Scientist: What surface does the binder cover on this HTH lysR-type domain-containing protein from an unclassified Aureimonas?

Colleague: The N-terminal loop, the helix after it, and a largely hydrophobic patch beside them. The structures and binding effects we discuss all come from computation, not measurement.

Scientist: The target sequence is MTIELRHLRCALAAADHGSFRRAAGALGVRPSSVSRRIRDLEAMLDVKIFVRSSGGVQVTASGQGFRGGPGKPDQCLEWIAC

The starting antibody Fv is VH: EVQLLESGPELVRLGASVKVSCKASGYTFTSVYDYWVKQSHGKSLEWIGYILTVVGFTSYNQKFKGKATLTVDKSSSTAFMHLNSLTSEDSAVYYCARPAYDYETGIIHDYWGQGTSVTVSS VL: DIVMTQAAPSVPVTPGESVSISCRSSKSLVDSNGYNGLYWFLQRPGQSPQLLIYRVSNRASGVPDRFSGSGSGTAFTLRISKVEAEDVGVYYCMQHLQLRTTFGGGTKLDVK

Backbone model:
């Protein structure tokens, strides 16, 4: 399994929106695709990036490097279909 | 064509620091991380750590925690490795590498720099 | 960390003969998608390592057919048929099950 830009886009969007469903909407993909790509990314990194919270998902201490800020570079590359 | 060009040889004193650069040219959009490898003279390859180029997330081999620090400058497509508090055991050739995945063919590439010789003198 | 073991530090070979290089991992390298994360690299004298084989048996771009890989789970073999003088160097196995990669100790192919 290889880390790809689409895995990183899913993690950044999920951190930004606090919700896999809202991240999926922003990326134009199914929520199941976001969940699977994040699971695969966590397995490849051997860390948990997210935990569930009462309002969706939150970034773990280990996942803080995935917190995007306002003005993050556009991740809508041609092969990710923005 | 993808090329990784590392900075030139370094001769440095005990206790000093060195920063090795690794500049990519060609196809940089399919590479999402850099990793670094140490090879002492006549010895095997040792993985140092990786950095995810988009977000700056890093992970290190335990042996190199506190010794090596990986950073990236996305605007120049350059990765950096900083080695602190140099000892004779840090004398080695240091390689940077960037894996790439070709979505159209499914082929995996793994591009390597030419290596940077670091020699620590007393 | 996953330990990669290459028991033979060197293997002598005569050009035109075939040789096999072995590698073992401390755990299975098969991921949840069924991909095996075993890679082979060649480092020729004075050169950087280059990728030869990915995911056990897939030849990298430009690698001749005389190189082939096989194995499963924790035991892997690189076979070089009809060895040529340019095949001299050190062969490393590496695991890519995780991005925290580990290398085998290397096997030097000593071509006469």
């Amino acid at each position: 399994m290889t880390i790809e830009l689409r895995h990183l886009r899913c993690a950044l969007a999920a951190a930004d929106h606090g919700s896999f469903r809202r991240a999926a909407g922003a990326l134009g993909v199914r929520p199941s695709s976001v969940s699977r790509r994040i699971r695969d990314l966590e397995a490849m990194l051997d860390v948990k990036i997210f935990v569930r919270s009462s309002g969706g998902v939150q970034v773990t201490a280990s996942g803080q490097g995935f917190r995007g800020g306002p003005g993050k570079p556009d991740q809508c590359l041609e092969w990710i279909a923005c | 064509e993808v090329q990784l060009l590392e900075s030139g040889p370094e001769l440095v004193r005990l206790g000093a620091s060195v920063k090795v650069s690794c500049k990519a040219s060609g196809y940089t959009f399919t590479s999402v991380y850099d990793y670094w490898v140490k090879q002492s003279h006549g010895k095997s390859l040792e993985w140092i750590g990786y950095i995810l180029t988009v977000v700056g997330f890093t992970s290190y081999n335990q042996k190199f925690k506190g010794k090596a620090t990986l950073t990236v400058d996305k605007s120049s497509s350059t990765a950096f490795m900083h080695l602190n508090s140099l000892t004779s055991e840090d004398s080695a050739v240091y390689y940077c590498a960037r894996p790439a995945y070709d979505y159209e063919t499914g082929i995996i590439h793994d591009y390597w720099g030419q290596g940077t010789s670091v020699t620590v003198s007393s | 960390d996953i330990v990669m073991t290459q028991a033979a530090p060197s293997v002598p070979v005569t050009p035109g003969e075939s040789v096999s290089i072995s590698c073992r991992s401390s755990k299975s390298l098969v991921d949840s998608n069924g991909y095996n994360g075993l890679y082979w690299f060649l480092q020729r004298p004075g050169q950087s390592p280059q990728l030869l084989i990915y995911r056990v048996s897939n030849r990298a771009s430009g690698v001749p057919d005389r190189f082939s890989g096989s194995g499963s789970g924790t035991a892997f073999t690189l076979r070089i048929s009809k060895v040529e003088a340019e095949d001299v160097g050190v062969y490393y196995c590496m695991q890519h099950l995780q991005l925290r990669t580990t290398f085998g100790g290397g096997t030097k192919l000593d071509v006469k």

Numbering runs sequentially along each chain. Binder residues carry VH or VL, and the rest are the target's. In the first trial, which way does affinity move with VH Y50D + VL S32G + VL L99R?

Colleague: Sharply downward, by prediction, with no reliable pose. VH Y50 lies against L45, VL L99 packs on I3 and shares a backbone hydrogen bond with M44, and VL S32 grazes M1 and D40. Charges probably suit the two hydrophobic sites badly, but no substitution is isolated.

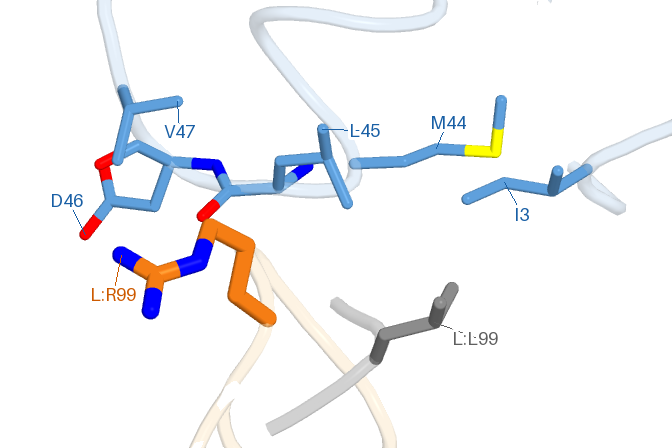
VL L99R overlaid on the earlier pose near I3, M44 and L45, with the old side chain gray, the new orange and target residues blue. In every panel, a dashed line is a polar contact in that particular model; the description keeps to bonds found in a majority of the models.

Scientist: Is the VH Y101P version a better binder than the starting design?

Colleague: No, they're predicted to be on par. This CDR-H3 tyrosine packs on E4, and proline meets T2 instead. VL D31 loses packing on M1 while VH T53 and VH K74 reach W79, so the changes may cancel. The starting design remains the current lead.

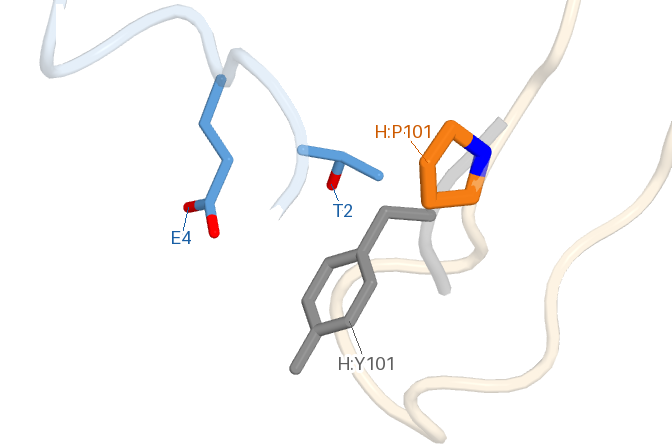
VH Y101P beside T2 and E4.

Scientist: What happens to binding with VH V55I + VL Y35M + VL R55W?

Colleague: Predicted binding increases, and all three carry forward. VH I55, in CDR-H2, keeps valine's contacts with L12 and F66. VL M35 grazes M1, where tyrosine had no steady contact, and VL W55 packs on M1, which arginine only brushed. VH Y33 gains I3, while VH V54 leaves L8 and VH F57 leaves L45. Better nonpolar coverage may explain the gain, but the credit is shared.

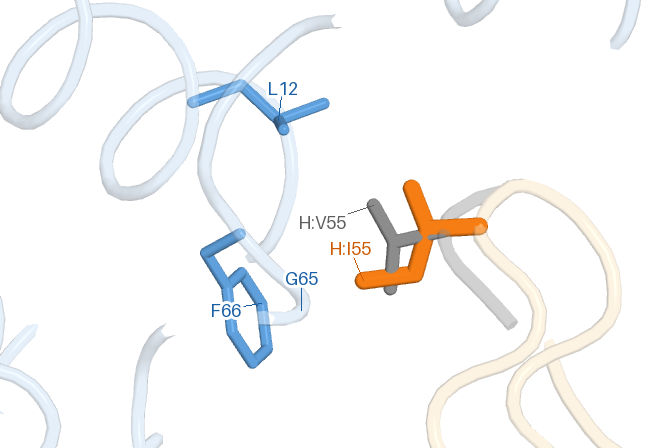
VH V55I beside L12, G65 and F66.

Scientist: Does VH Y50F + VH F57Y + VL L99I hurt binding?

Colleague: Yes, predicted binding suffers badly, and no dependable pose emerges. In the current lead, VH Y50 covers L45, VH F57 covers V47 and F66, and VL L99 covers I3 and M44. Removing one hydroxyl, adding another and moving a branch look conservative, but this patch may demand exact shapes.

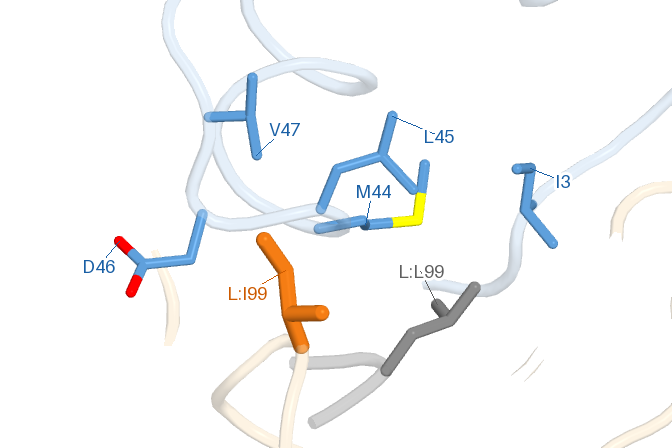
VL L99I overlaid on the earlier pose near I3, M44 and L45.

Scientist: True or false: VH T28F + VH V32Y + VL M35I strengthens binding.

Colleague: False; modelled binding gets far weaker, leaving no trustworthy pose. VH T28 and VL M35 only skim C82 and M1, respectively, whereas VH V32 in CDR-H1 nestles among I3, E4, L5 and L8. Tyrosine could overcrowd that site, though it isn't tried alone.

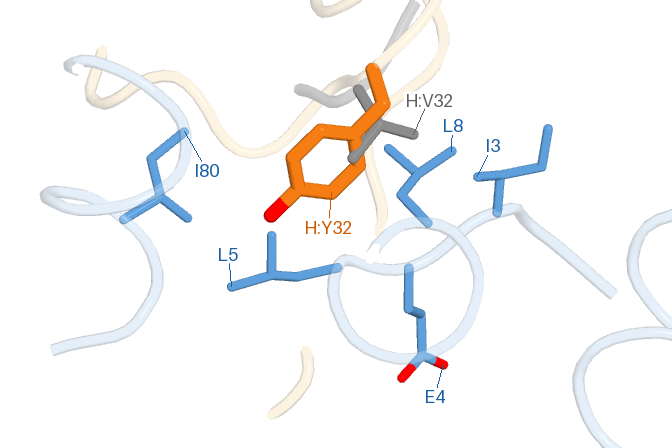
VH V32Y among I3, E4, L5 and L8.

Scientist: Which way does affinity move with VL L99A alone?

Colleague: Steeply downward in the prediction, with no credible pose. This CDR-L3 leucine spans I3 and M44. Alanine could still form the backbone hydrogen bond to M44, so the missing side-chain packing is the likely cause.

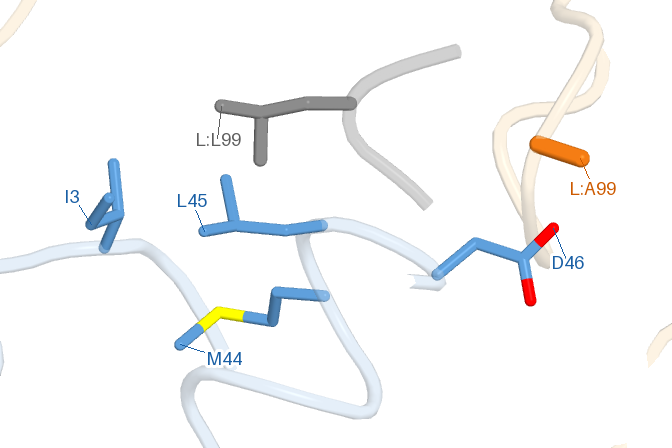
VL L99A overlaid on the earlier pose near I3 and M44.

Scientist: Does VL S32N make a better binder than the current lead?

Colleague: No, they're computed to be level, so serine stays. It grazes M1 and D40 from CDR-L1, and asparagine touches R39, D40 and A43 just as lightly. VH Y33 loses I3 at no evident cost. This edge seems to accept either polar residue.

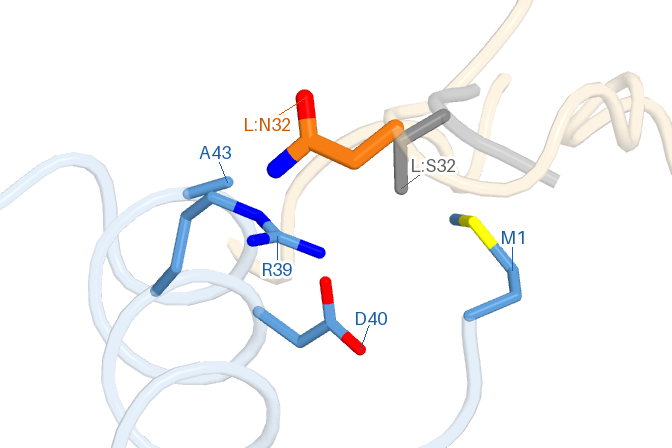
VL S32N near M1, R39, D40 and A43.

Scientist: What does VL W55P do to binding?

Colleague: Predicted binding decreases. The CDR-L2 tryptophan rests on M1, while proline makes no lasting contact. VL D31 also loses its hydrogen bond to M1, and VH Y33 leaves I3, although VH V54 gains W79. The broad ring probably helps hold the target's N-terminus.

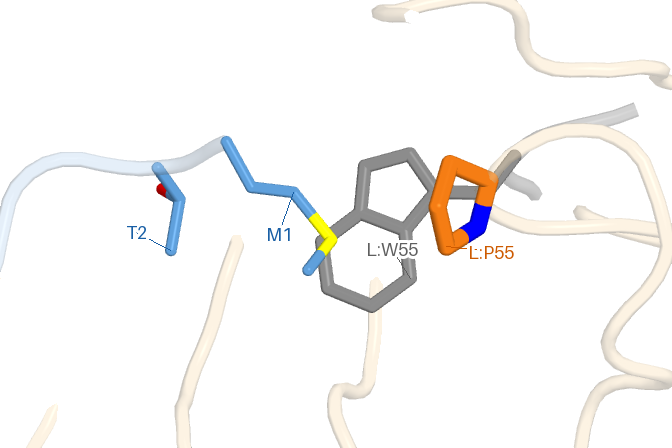
VL W55P beside M1 and T2.

Scientist: Does VH V54E hurt binding?

Colleague: No, it's essentially neutral in the prediction, and valine stays. It packs on C76 and I80 in the current lead, while glutamate merely brushes L5 and W79. Those contacts appear dispensable, and the charge may remain in solvent.

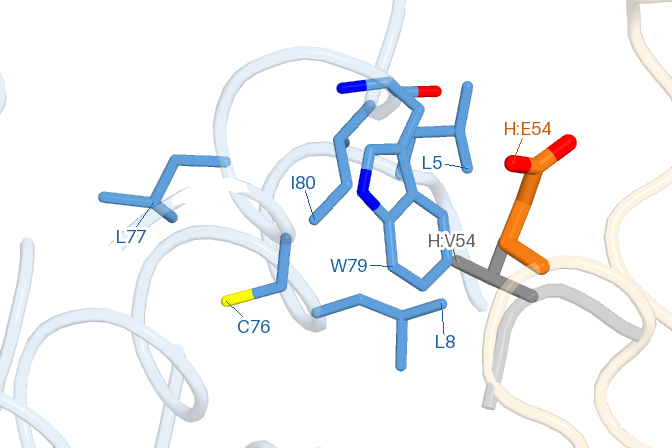
VH V54E near L5, C76, W79 and I80.

Scientist: True or false: VL D31N strengthens binding.

Colleague: False; predicted binding gets weaker. This CDR-L1 aspartate packs on M1 and hydrogen-bonds to its backbone. Asparagine keeps only a faint touch, and VH Y33 loses I3. The two side chains are similar in size, so the charged carboxylate is probably the better partner for that backbone.

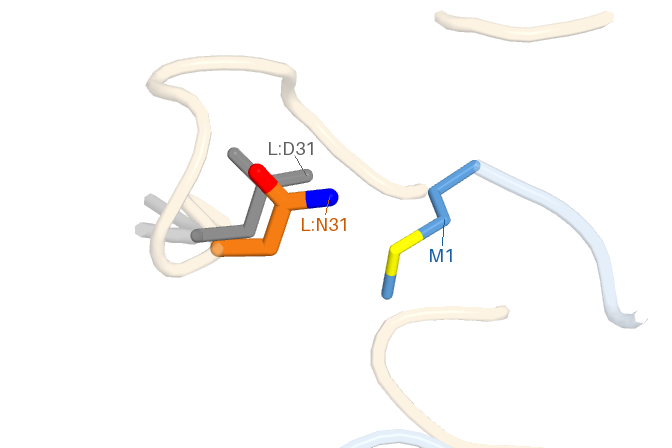
VL D31N beside M1.

Scientist: Where does affinity go with VL Q98I?

Colleague: Upward, by prediction, and it joins the current lead. Glutamine in CDR-L3 packs on D46. Isoleucine keeps that contact and adds M44, while VH V54 picks up W79. A nonpolar side chain against methionine plausibly extends the packing next to VL L99.

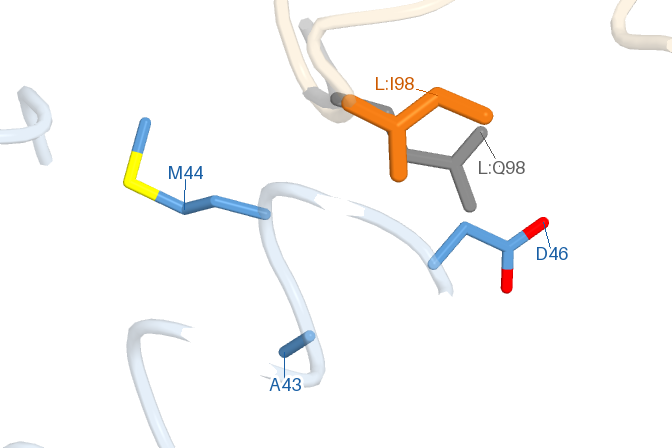
VL Q98I beside A43, M44 and D46.

Scientist: Is the VH Y103R version better than the current lead?

Colleague: Yes, it's predicted to be the better binder, and it carries forward. Tyrosine in CDR-H3 hardly reaches E4, whereas arginine forms a salt bridge with it and packs on R6. That pairing apparently outweighs the like charge of R6. New packing also appears: VH L52 on I3, VH Y101 on E4 and VL W55 on T2.

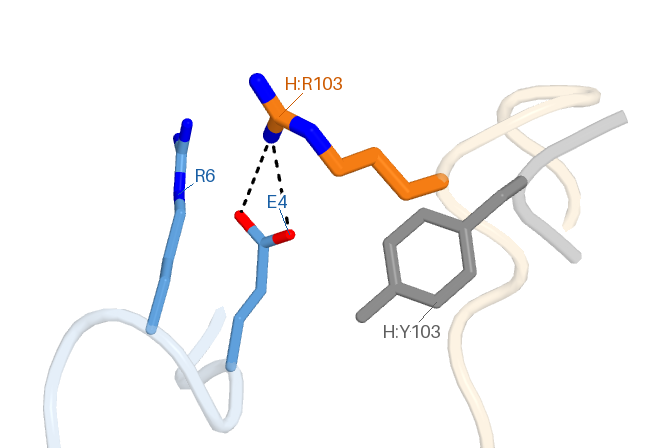
VH Y103R beside E4 and R6.

Scientist: What happens with VL D31Y + VL L97F + VL I98L?

Colleague: Computed binding drops heavily, and the pose becomes uncertain. In the current lead, VL D31 bonds to M1, VL L97 brushes M44, and VL I98 covers M44 and D46. Losing the carboxylate probably hurts, as with asparagine, but added bulk or altered branching near M44 could contribute too.

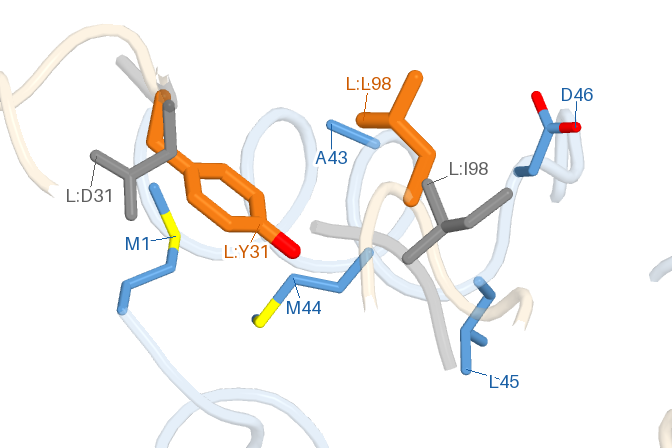
VL I98L and VL D31Y overlaid on the earlier pose near M1, M44 and D46.

Scientist: Does VH Y101Q hurt binding?

Colleague: Yes, predicted binding suffers. Tyrosine now packs on T2 and E4, while glutamine just grazes T2. VH Y33 and VH L52 both lose I3, though the like-charge encounter between VH R103 and R6 goes too. Proline managed to pack on T2 in an earlier design, so close packing may matter more than aromaticity.

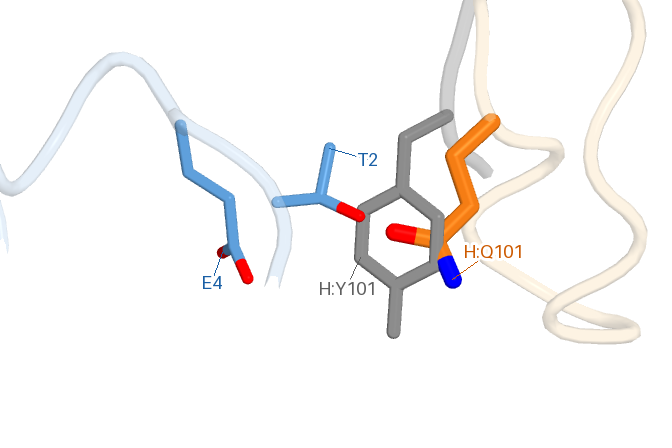
VH Y101Q beside T2 and E4.

Scientist: True or false: VH V32S + VH F57I + VL L99V strengthens binding.

Colleague: False; predicted binding is far weaker, with no convincing pose. All three shrink hydrophobic side chains: VH V32 in its site by I3 and L8, VH F57 on F66, and VL L99 on I3 and M44. The last echoes the alanine trial, but their shares can't be separated.

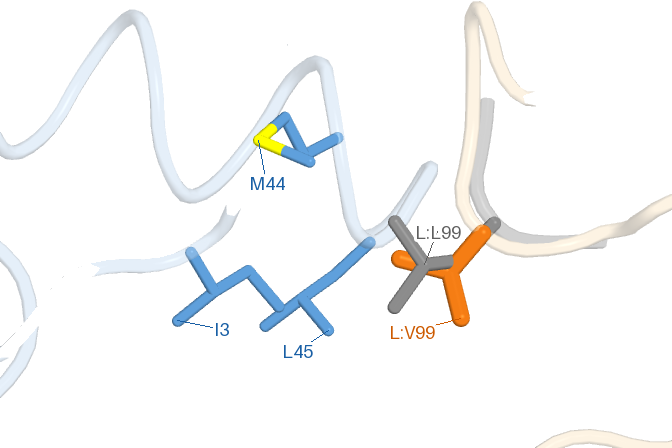
VL L99V near I3, M44 and L45.

Scientist: Which way does affinity move with VH L52E?

Colleague: Far downward in the prediction, and no pose holds up. This CDR-H2 leucine packs on I3 and L45. Glutamate would probably bury an unpaired charge between them, unlike the tolerated one nearby at VH 54.

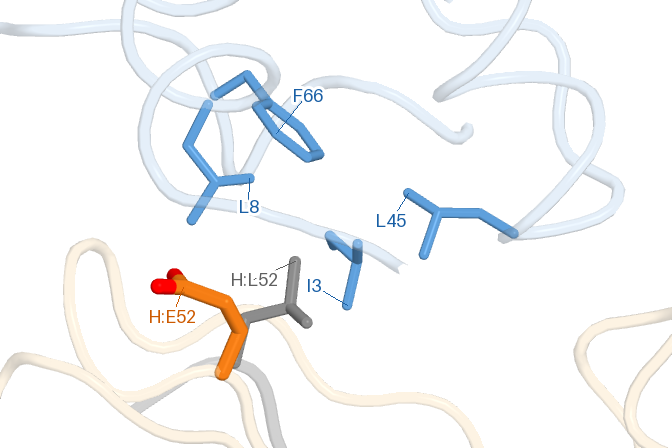
VH L52E overlaid on the earlier pose near I3, L8, L45 and F66.

Scientist: Which design comes out best overall?

Colleague: The one with VH V55I + VH Y103R + VL Y35M + VL R55W + VL Q98I. Its predicted binding is far better than at the start, and its modelled interface is confident. The sequence is VH: EVQLLESGPELVRLGASVKVSCKASGYTFTSVYDYWVKQSHGKSLEWIGYILTVIGFTSYNQKFKGKATLTVDKSSSTAFMHLNSLTSEDSAVYYCARPAYDRETGIIHDYWGQGTSVTVSS VL: DIVMTQAAPSVPVTPGESVSISCRSSKSLVDSNGMNGLYWFLQRPGQSPQLLIYWVSNRASGVPDRFSGSGSGTAFTLRISKVEAEDVGVYYCMQHLILRTTFGGGTKLDVK

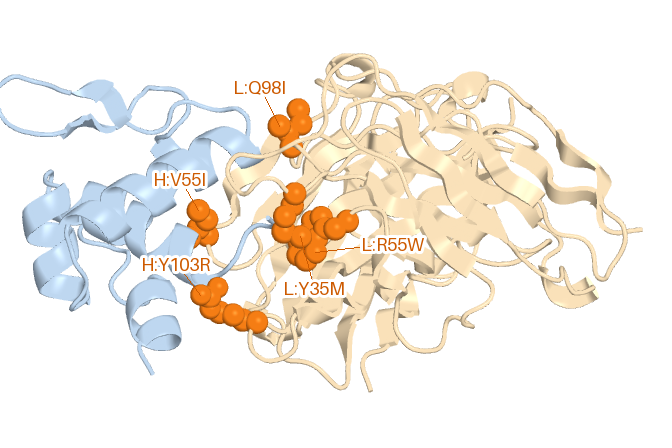
The final complex, with the target pale blue, the binder pale orange and side chains that differ from the start as orange spheres.

Scientist: So what does this target want from a binder?

Colleague: The predictions favor close-fitting hydrophobic side chains over I3, M44 and L45: leucine at VL 99 and VH 52, with isoleucine at VL 98. VH V32, VH Y50, VH I55 and VH F57 complete the patch out to L8, L12 and F66, although they change only in combinations. At the N-terminus, the predictions favor aspartate at VL 31 and tryptophan at VL 55 for M1, a side chain that packs on T2 at VH 101, and arginine at VH 103 for E4. VL 32 and VH 54 look more forgiving. Avoid burying charge in the hydrophobic patch, shrinking VL L99 or neutralizing VL D31, and be wary of changing several central residues at once, however conservatively.